# A minibinder against a TfoX C-terminal domain-containing protein

Our target is a TfoX C-terminal domain-containing protein from Planctomycetota.

Target sequence: MLTWACVGESSMSSKIRMLRNIGPLSSRWLRDAGLIFVDQLRSLGPVAVYQLLQSKGYPVSRNLLWALAAGLQDRDWRELTLDEKSQLEKQLLE

Starting binder: PSERQKEILARLRRRGLRVVVRHADRLDDIERRGGSISEAQRERGMYETAIAIHAAIRAAERELNQ

Here is the predicted structure of the unmutated complex.
Amino acid sequence: MLTWACVGESSMSSKIRMLRNIGPLSSRWLRDAGLIFVDQLRSLGPVAVYQLLQSKGYPVSRNLLWALAAGLQDRDWRELTLDEKSQLEKQLLE
Amino acid sequence: PSERQKEILARLRRRGLRVVVRHADRLDDIERRGGSISEAQRERGMYETAIAIHAAIRAAERELNQ
């Protein structure tokens, strides 16, 4: 009988397709851009990920930006406050 | 001095993102033309490095803006 190897969540980054708020279409765009793991999105941050997809020609919307930012915090995108959205938009203009 | 530092970091962050995009495009090109496994692995490494550098610039920006 095979014993389960030690499996720690901290030793393997979650895949983007499992990230809260990210649907199949957005997940496909991210994979096509070379992004598979949530840690890559966390390293770039939601604004840079949005801009990367935009620069590759995907029809991104602000809802995707909210989904990325909230998903990385394990929150529903509808929970983002106006202040949080304003900060994200400020970063886009920087 | 602090305002100049913020502007310098913002410019570096924007340039860093352009480098990330460039490597994403190169990786896509390798896949389209059927490039070698070695070529793809090298480009993947540069893509990951570009992402890390952009993240470091972002971290420096957050620290300066506190």

Every structure and every effect on binding here is a computed prediction, presumably a reasonable guess, and none is measured.

## Helix 1 and the target's L52, S55 and E94

We begin with V21→A, on the binder's first helix. It is predicted to underperform the starting design, which is our reference, the best design so far.

V21 rests against the target's L52 and S55. Alanine only grazes them, and the binder shifts its position. Valine's branched side chain probably fills a space that a lone methyl group cannot, so we keep it.

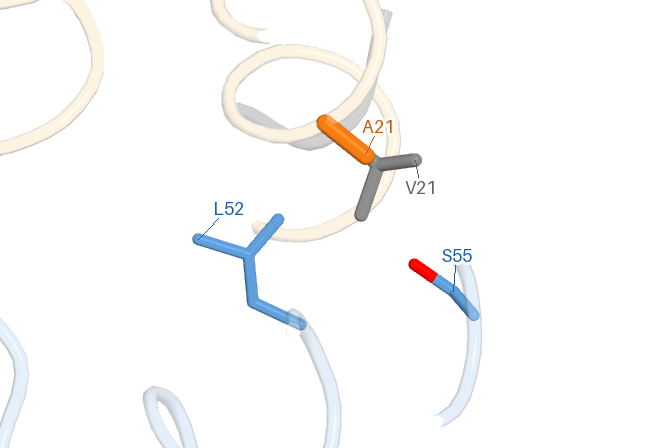
V21→A beside the target's L52 and S55, with the old side chain in gray, the new one in orange and target residues in blue. Only one of the repeated predictions is pictured each time, with dashes for its possible hydrogen bonds; the discussion ignores those that don't recur across predictions.

In round two we make R14→Q/E48→R, and the predicted affinity slips.

In the reference, the binder's R14 lies against the target's E94 and hydrogen-bonds to its backbone, while E48, on helix 2, just brushes the target's Q40. The variant has no reliable placement on the target. Removing a positive charge near an acidic residue could hurt, as could putting a long arginine beside Q40. We cannot separate the two, and neither swap stays.

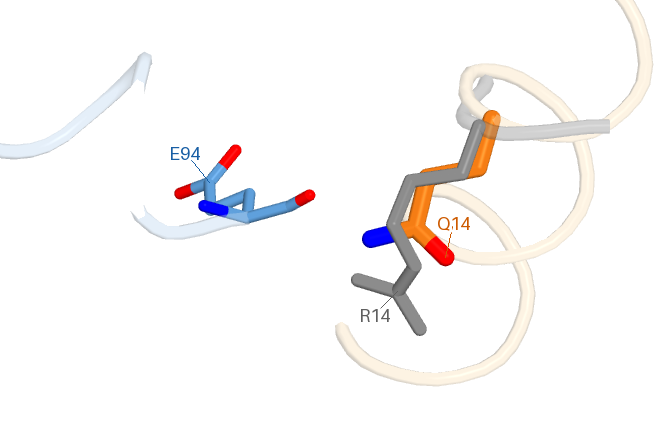
R14→Q near the target's E94.

Round three gives us a binder with V21→S, a far weaker predicted hit than the reference.

The packing against the target's L52 and S55 gives way to a complex too uncertain to describe. Serine is small, like alanine, but also polar, and a leucine offers its hydroxyl no partner. Together, the two swaps suggest that this position needs both bulk and nonpolar character.

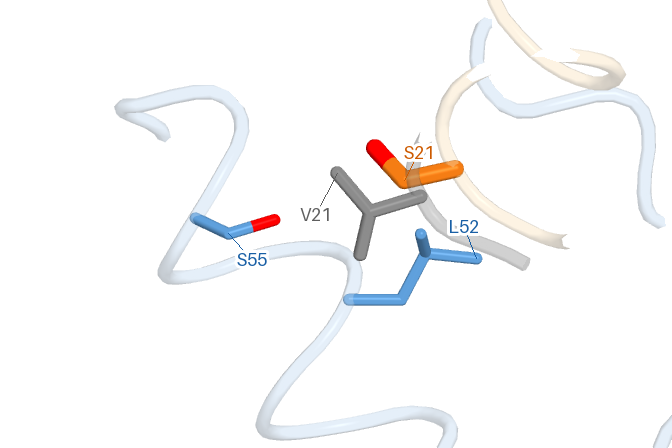
V21→S with the target's L52 and S55.

## Helix 2 and the surface around the target's L44

For R14→E/R58→M, in round four, the computed change in binding is a large decrease.

The binder's R58, on helix 2, lies along the target's L44 and hydrogen-bonds to its backbone. Methionine could supply the packing, but its side chain cannot donate that bond. Meanwhile, a glutamate at binder position 14 brings negative charge toward the target's E94. Either might explain why no dependable binding arrangement emerges, and both arginines remain.

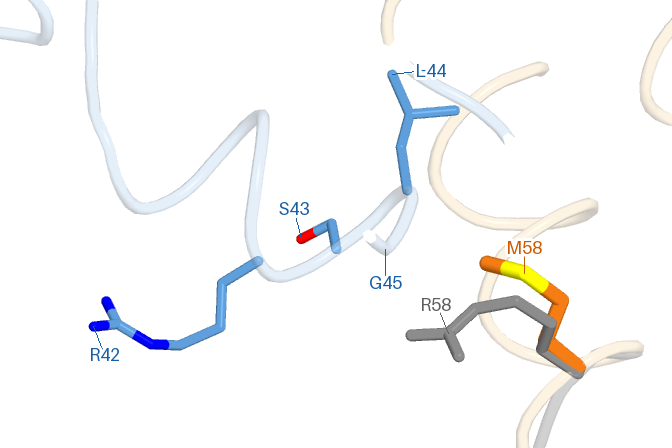
R58→M near the target's R42, S43, L44 and G45, with the variant laid onto the earlier design's pose.

Round five makes two swaps on helix 2, Y47→H/I51→L. The expected outcome for binding is a steep decline.

The binder's Y47 covers the target's G34 and L35 and hydrogen-bonds to the backbone of A33, and I51 sits against the target's L44. Histidine is shorter and more polar than tyrosine, and leucine branches farther from the backbone than isoleucine. The variant cannot be docked with any certainty, so this round does not tell us which difference matters. We keep the reference.

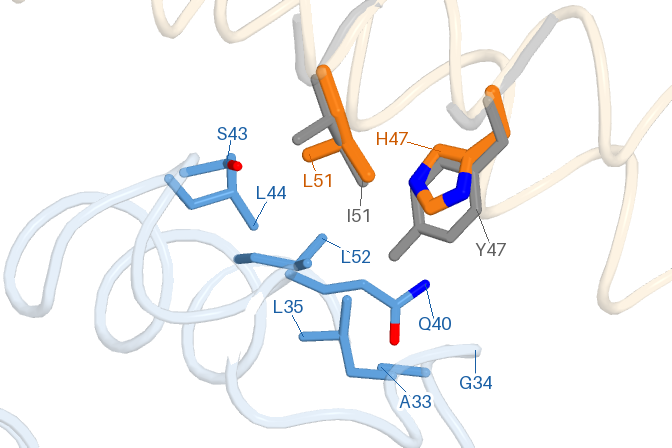
Y47→H/I51→L among the target's A33, G34, L35, Q40, S43, L44 and L52, with the variant laid onto the earlier design's pose.

Round six is H54→F, and it is predicted to outperform the reference by a wide margin.

Histidine at this helix 2 position makes only glancing contact with the target's L44 and A48. Phenylalanine settles against both. These target side chains are pure hydrocarbon, so a nonpolar ring likely suits them better than one whose nitrogens need water or hydrogen-bond partners. With only one swap, the credit is clear, and the F54 design becomes our reference.

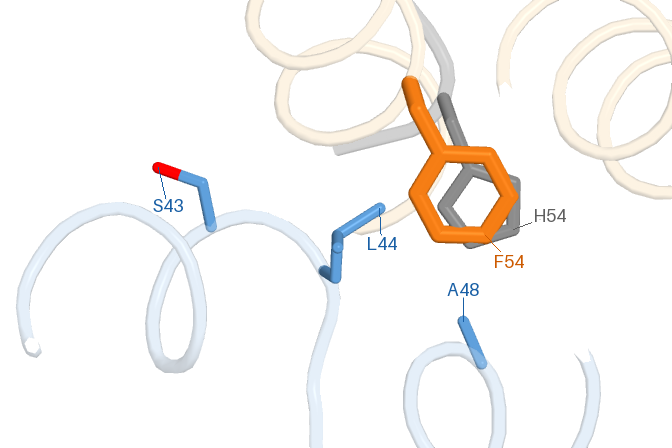
H54→F beside the target's S43, L44 and A48.

In round seven we add E48→N/A55→G, and the predicted affinity climbs.

Where the binder's E48 hardly reaches the target's Q40, N48 forms a hydrogen bond with it. Two amides make natural partners, since each can both donate and accept. The binder's I51 now packs against Q40 too. In exchange, G55 gives up most of alanine's contact with the target's S43, and the binder's R44 loses its hydrogen bond to the backbone of G34. The gain belongs to the pair, and our reference now carries F54, N48 and G55.

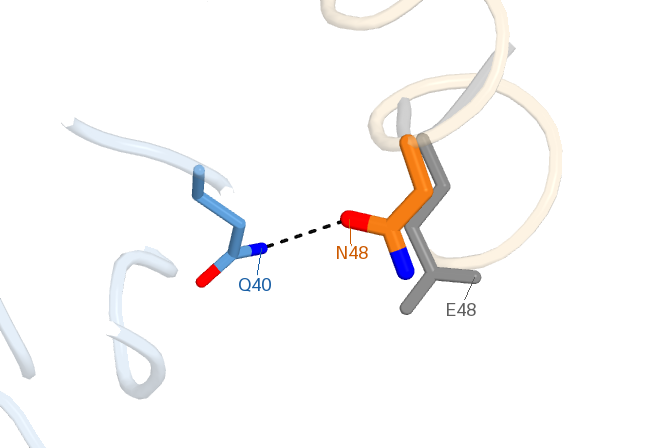
E48→N next to the target's Q40.

## The target's L52 and the loop at G34

The round eight binder, with L17→M, is a predicted hit comparable to the reference.

On helix 1, L17 packs against the target's A48 and Q51. The longer, more flexible methionine keeps those contacts and reaches L52 as well, but the binder's V21 loses its own packing there. It looks as though one contact is traded for another, and we stay with leucine.

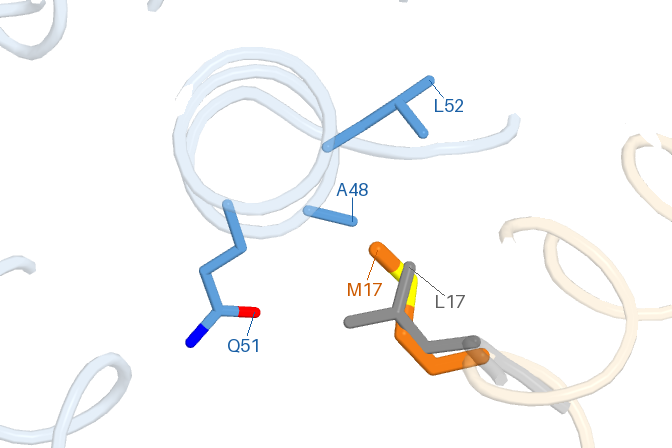
L17→M with the target's A48, Q51 and L52.

For Y47→R, in round nine, the modelled change in binding is a sharp decrease.

Arginine still touches the target's G34 and hydrogen-bonds to its backbone, but tyrosine's bond to A33 and its packing on L35 are gone. The losses spread: the binder's V20 comes off the target's L44, and both N48 and I51 lose their hold on Q40. A long, charged side chain seems to fit poorly on this largely nonpolar patch, even when it finds a hydrogen bond. Y47 stays.

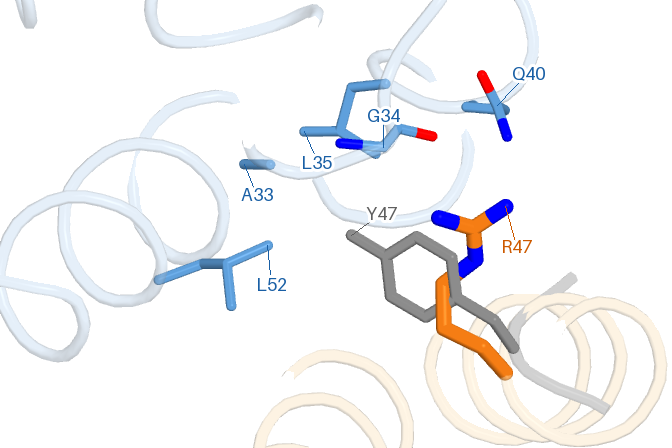
Y47→R among the target's A33, G34, L35, Q40 and L52.

Round ten changes helix 1 with R13→H/A24→Y. The predicted outcome for binding is a large decline.

The binder's R13 forms a salt bridge with the target's E94, whereas the shorter, mostly neutral histidine makes no lasting contact. At binder position 24, alanine lightly touches the target's A33, L52 and K56, and tyrosine presses against them all. The lost bridge may outweigh the added packing, or the large ring may itself be a burden. We carry neither swap forward.

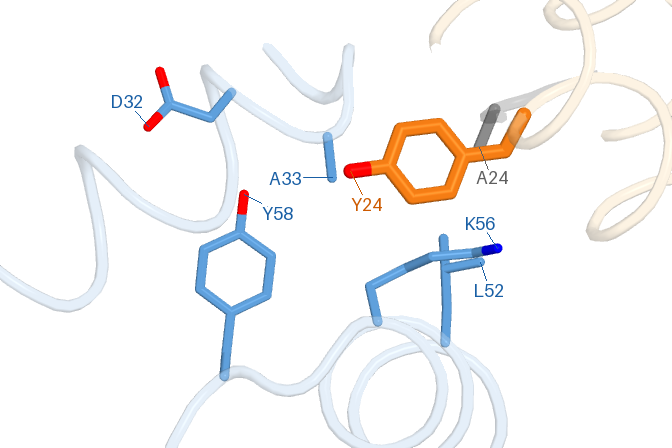
A24→Y with the target's D32, A33, L52, K56 and Y58.

## Helix 2, from the target's G34 to A48

Round eleven, I51→V/R58→K, is predicted to underperform the reference badly.

Valine, one carbon smaller than isoleucine, keeps the contact with the target's L44 but no longer packs on Q40. Lysine also stays against L44, but it hydrogen-bonds to that residue's backbone, while R58 in the current reference reaches the backbone of R42. The binder's R44 regains its bond to the target's G34, evidently without making up the difference. Both swaps look conservative, yet at least one seems to disturb a close fit, and we drop both.

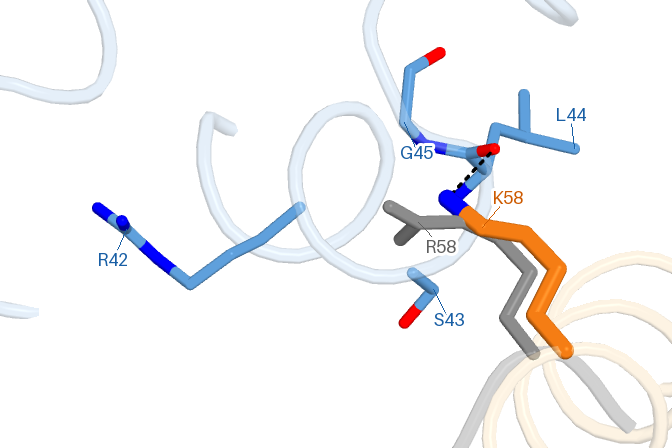
R58→K near the target's R42, S43, L44 and G45.

With Y47→L/I53→V, in round twelve, the predicted affinity is about preserved.

Leucine keeps the packing on the target's G34, while giving up the contact with L35 and the hydrogen bond to A33. Binder position 53 has no persistent contact with the target as either isoleucine or valine. So tyrosine's hydrogen bond appears dispensable, at least in this pair. Set beside the arginine result, this suggests that a nonpolar surface matters more at position 47. The reference is unchanged.

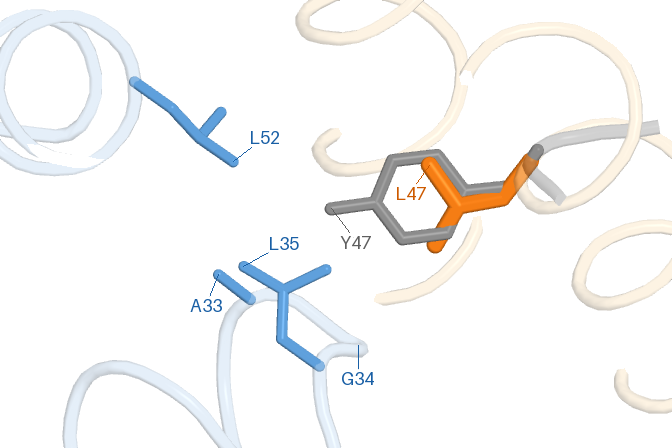
Y47→L beside the target's A33, G34, L35 and L52.

In round thirteen, the binder with G55→A is expected to be about as strong a hit as the reference.

Restoring alanine brings back the packing on the target's S43, while the binder's I51 loses its contact with Q40. This also helps us read round seven. The variant keeps N48 without the glycine and does about as well, so E48→N is the likely source of that gain. G55 remains in the reference.

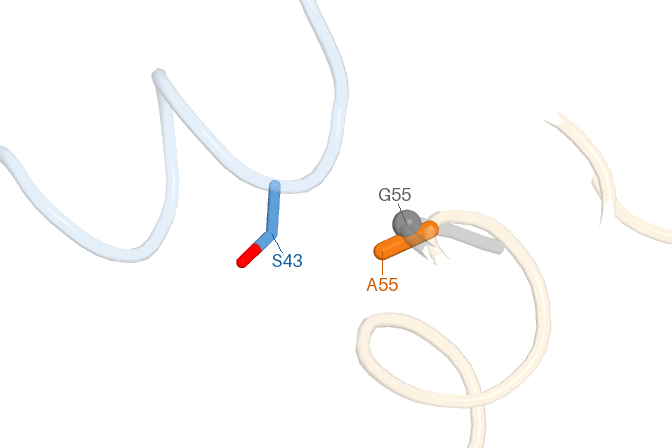
G55→A next to the target's S43.

For L27→N/F54→I, in round fourteen, we see essentially no change in computed binding.

The binder's L27, on helix 1, only skims the target's G34, and asparagine makes no consistent contact. I54 holds on to the target's L44 but lets go of A48. Other contacts adjust: the binder's V20 moves from L44 to L52, R14 packs against E94, and G55 forms a backbone-to-backbone hydrogen bond with S43. Position 54 may need nonpolar bulk more than an aromatic ring, though the second swap and these adjustments blur the comparison. We keep L27 and F54.

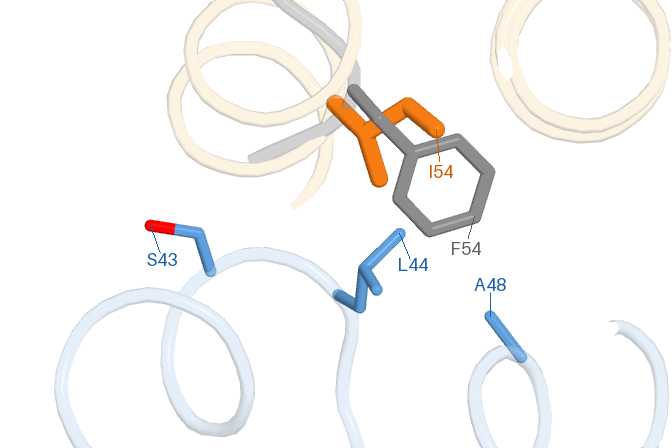
F54→I with the target's S43, L44 and A48.

## Side chains facing the target's Q40, L44 and K56

Round fifteen makes the single swap I51→L. The predicted outcome for binding is a severe decline.

The binder's I51 packs against the target's Q40 and L44, and with leucine the complex has no trustworthy arrangement. These side chains have the same atoms, so we infer that shape is what counts. This swap could also account for round five without any help from H47, although the background differs. I51 stays.

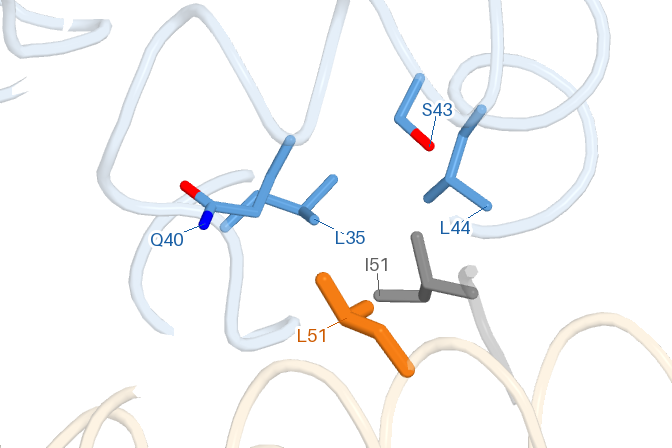
I51→L among the target's L35, Q40, S43 and L44.

Round sixteen takes A24→Y by itself, and it is predicted to fall far short of the reference.

Tyrosine packs against the target's A33 and K56, which alanine only brushes, but this time it does not pack on L52. The contacts alone do not explain the drop. Perhaps the ring is too large for the gap and strains the fit. The binder's R13 is unchanged here, so we need not invoke its lost salt bridge to explain round ten. We keep A24.

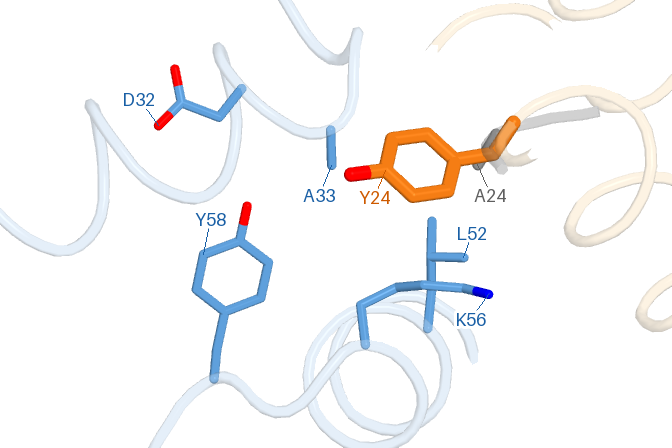
A24→Y on its own, with the target's D32, A33, L52, K56 and Y58.

## What this target wants from a binder

The best design is the one from round seven, carrying E48→N/H54→F/A55→G. It ranks far above the starting binder, and its interface is predicted with confidence.

Final binder: PSERQKEILARLRRRGLRVVVRHADRLDDIERRGGSISEAQRERGMYNTAIAIFGAIRAAERELNQ

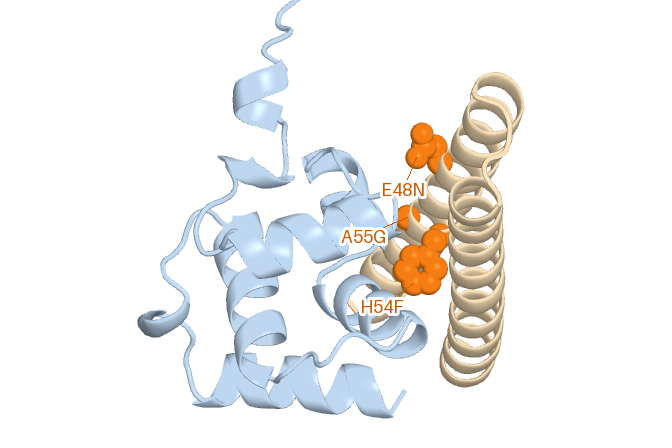
The whole final complex, with the target in pale blue, the binder in pale orange and the side chains that differ from the start as orange spheres.

The predictions favor a closely fitted nonpolar center over the target's L44, A48 and L52. On the binder, that means a large hydrophobic residue at 54, where phenylalanine gives the biggest gain, isoleucine at 51 and valine at 21. Leucine or methionine serves at 17, and V20 adds packing on the target's L44. Position 47 favors tyrosine, or apparently leucine, against the G34 loop, while 55 accepts glycine or alanine.

Around that center, the predictions favor asparagine at binder position 48 to pair with the target's Q40. The design also keeps R13 and R14 at the target's E94, R58 at the backbone of R42, and salt bridges from D25 and D28 to K56. These are sensible to retain, though the arginines are changed only in pairs of swaps and the aspartates never are.

The predictions argue against a smaller or polar side chain at binder position 21, a bulky ring at 24, arginine at 47, and even the modest change to leucine at 51. Above all, they favor side chains whose shape fits this surface over those that simply touch more of it.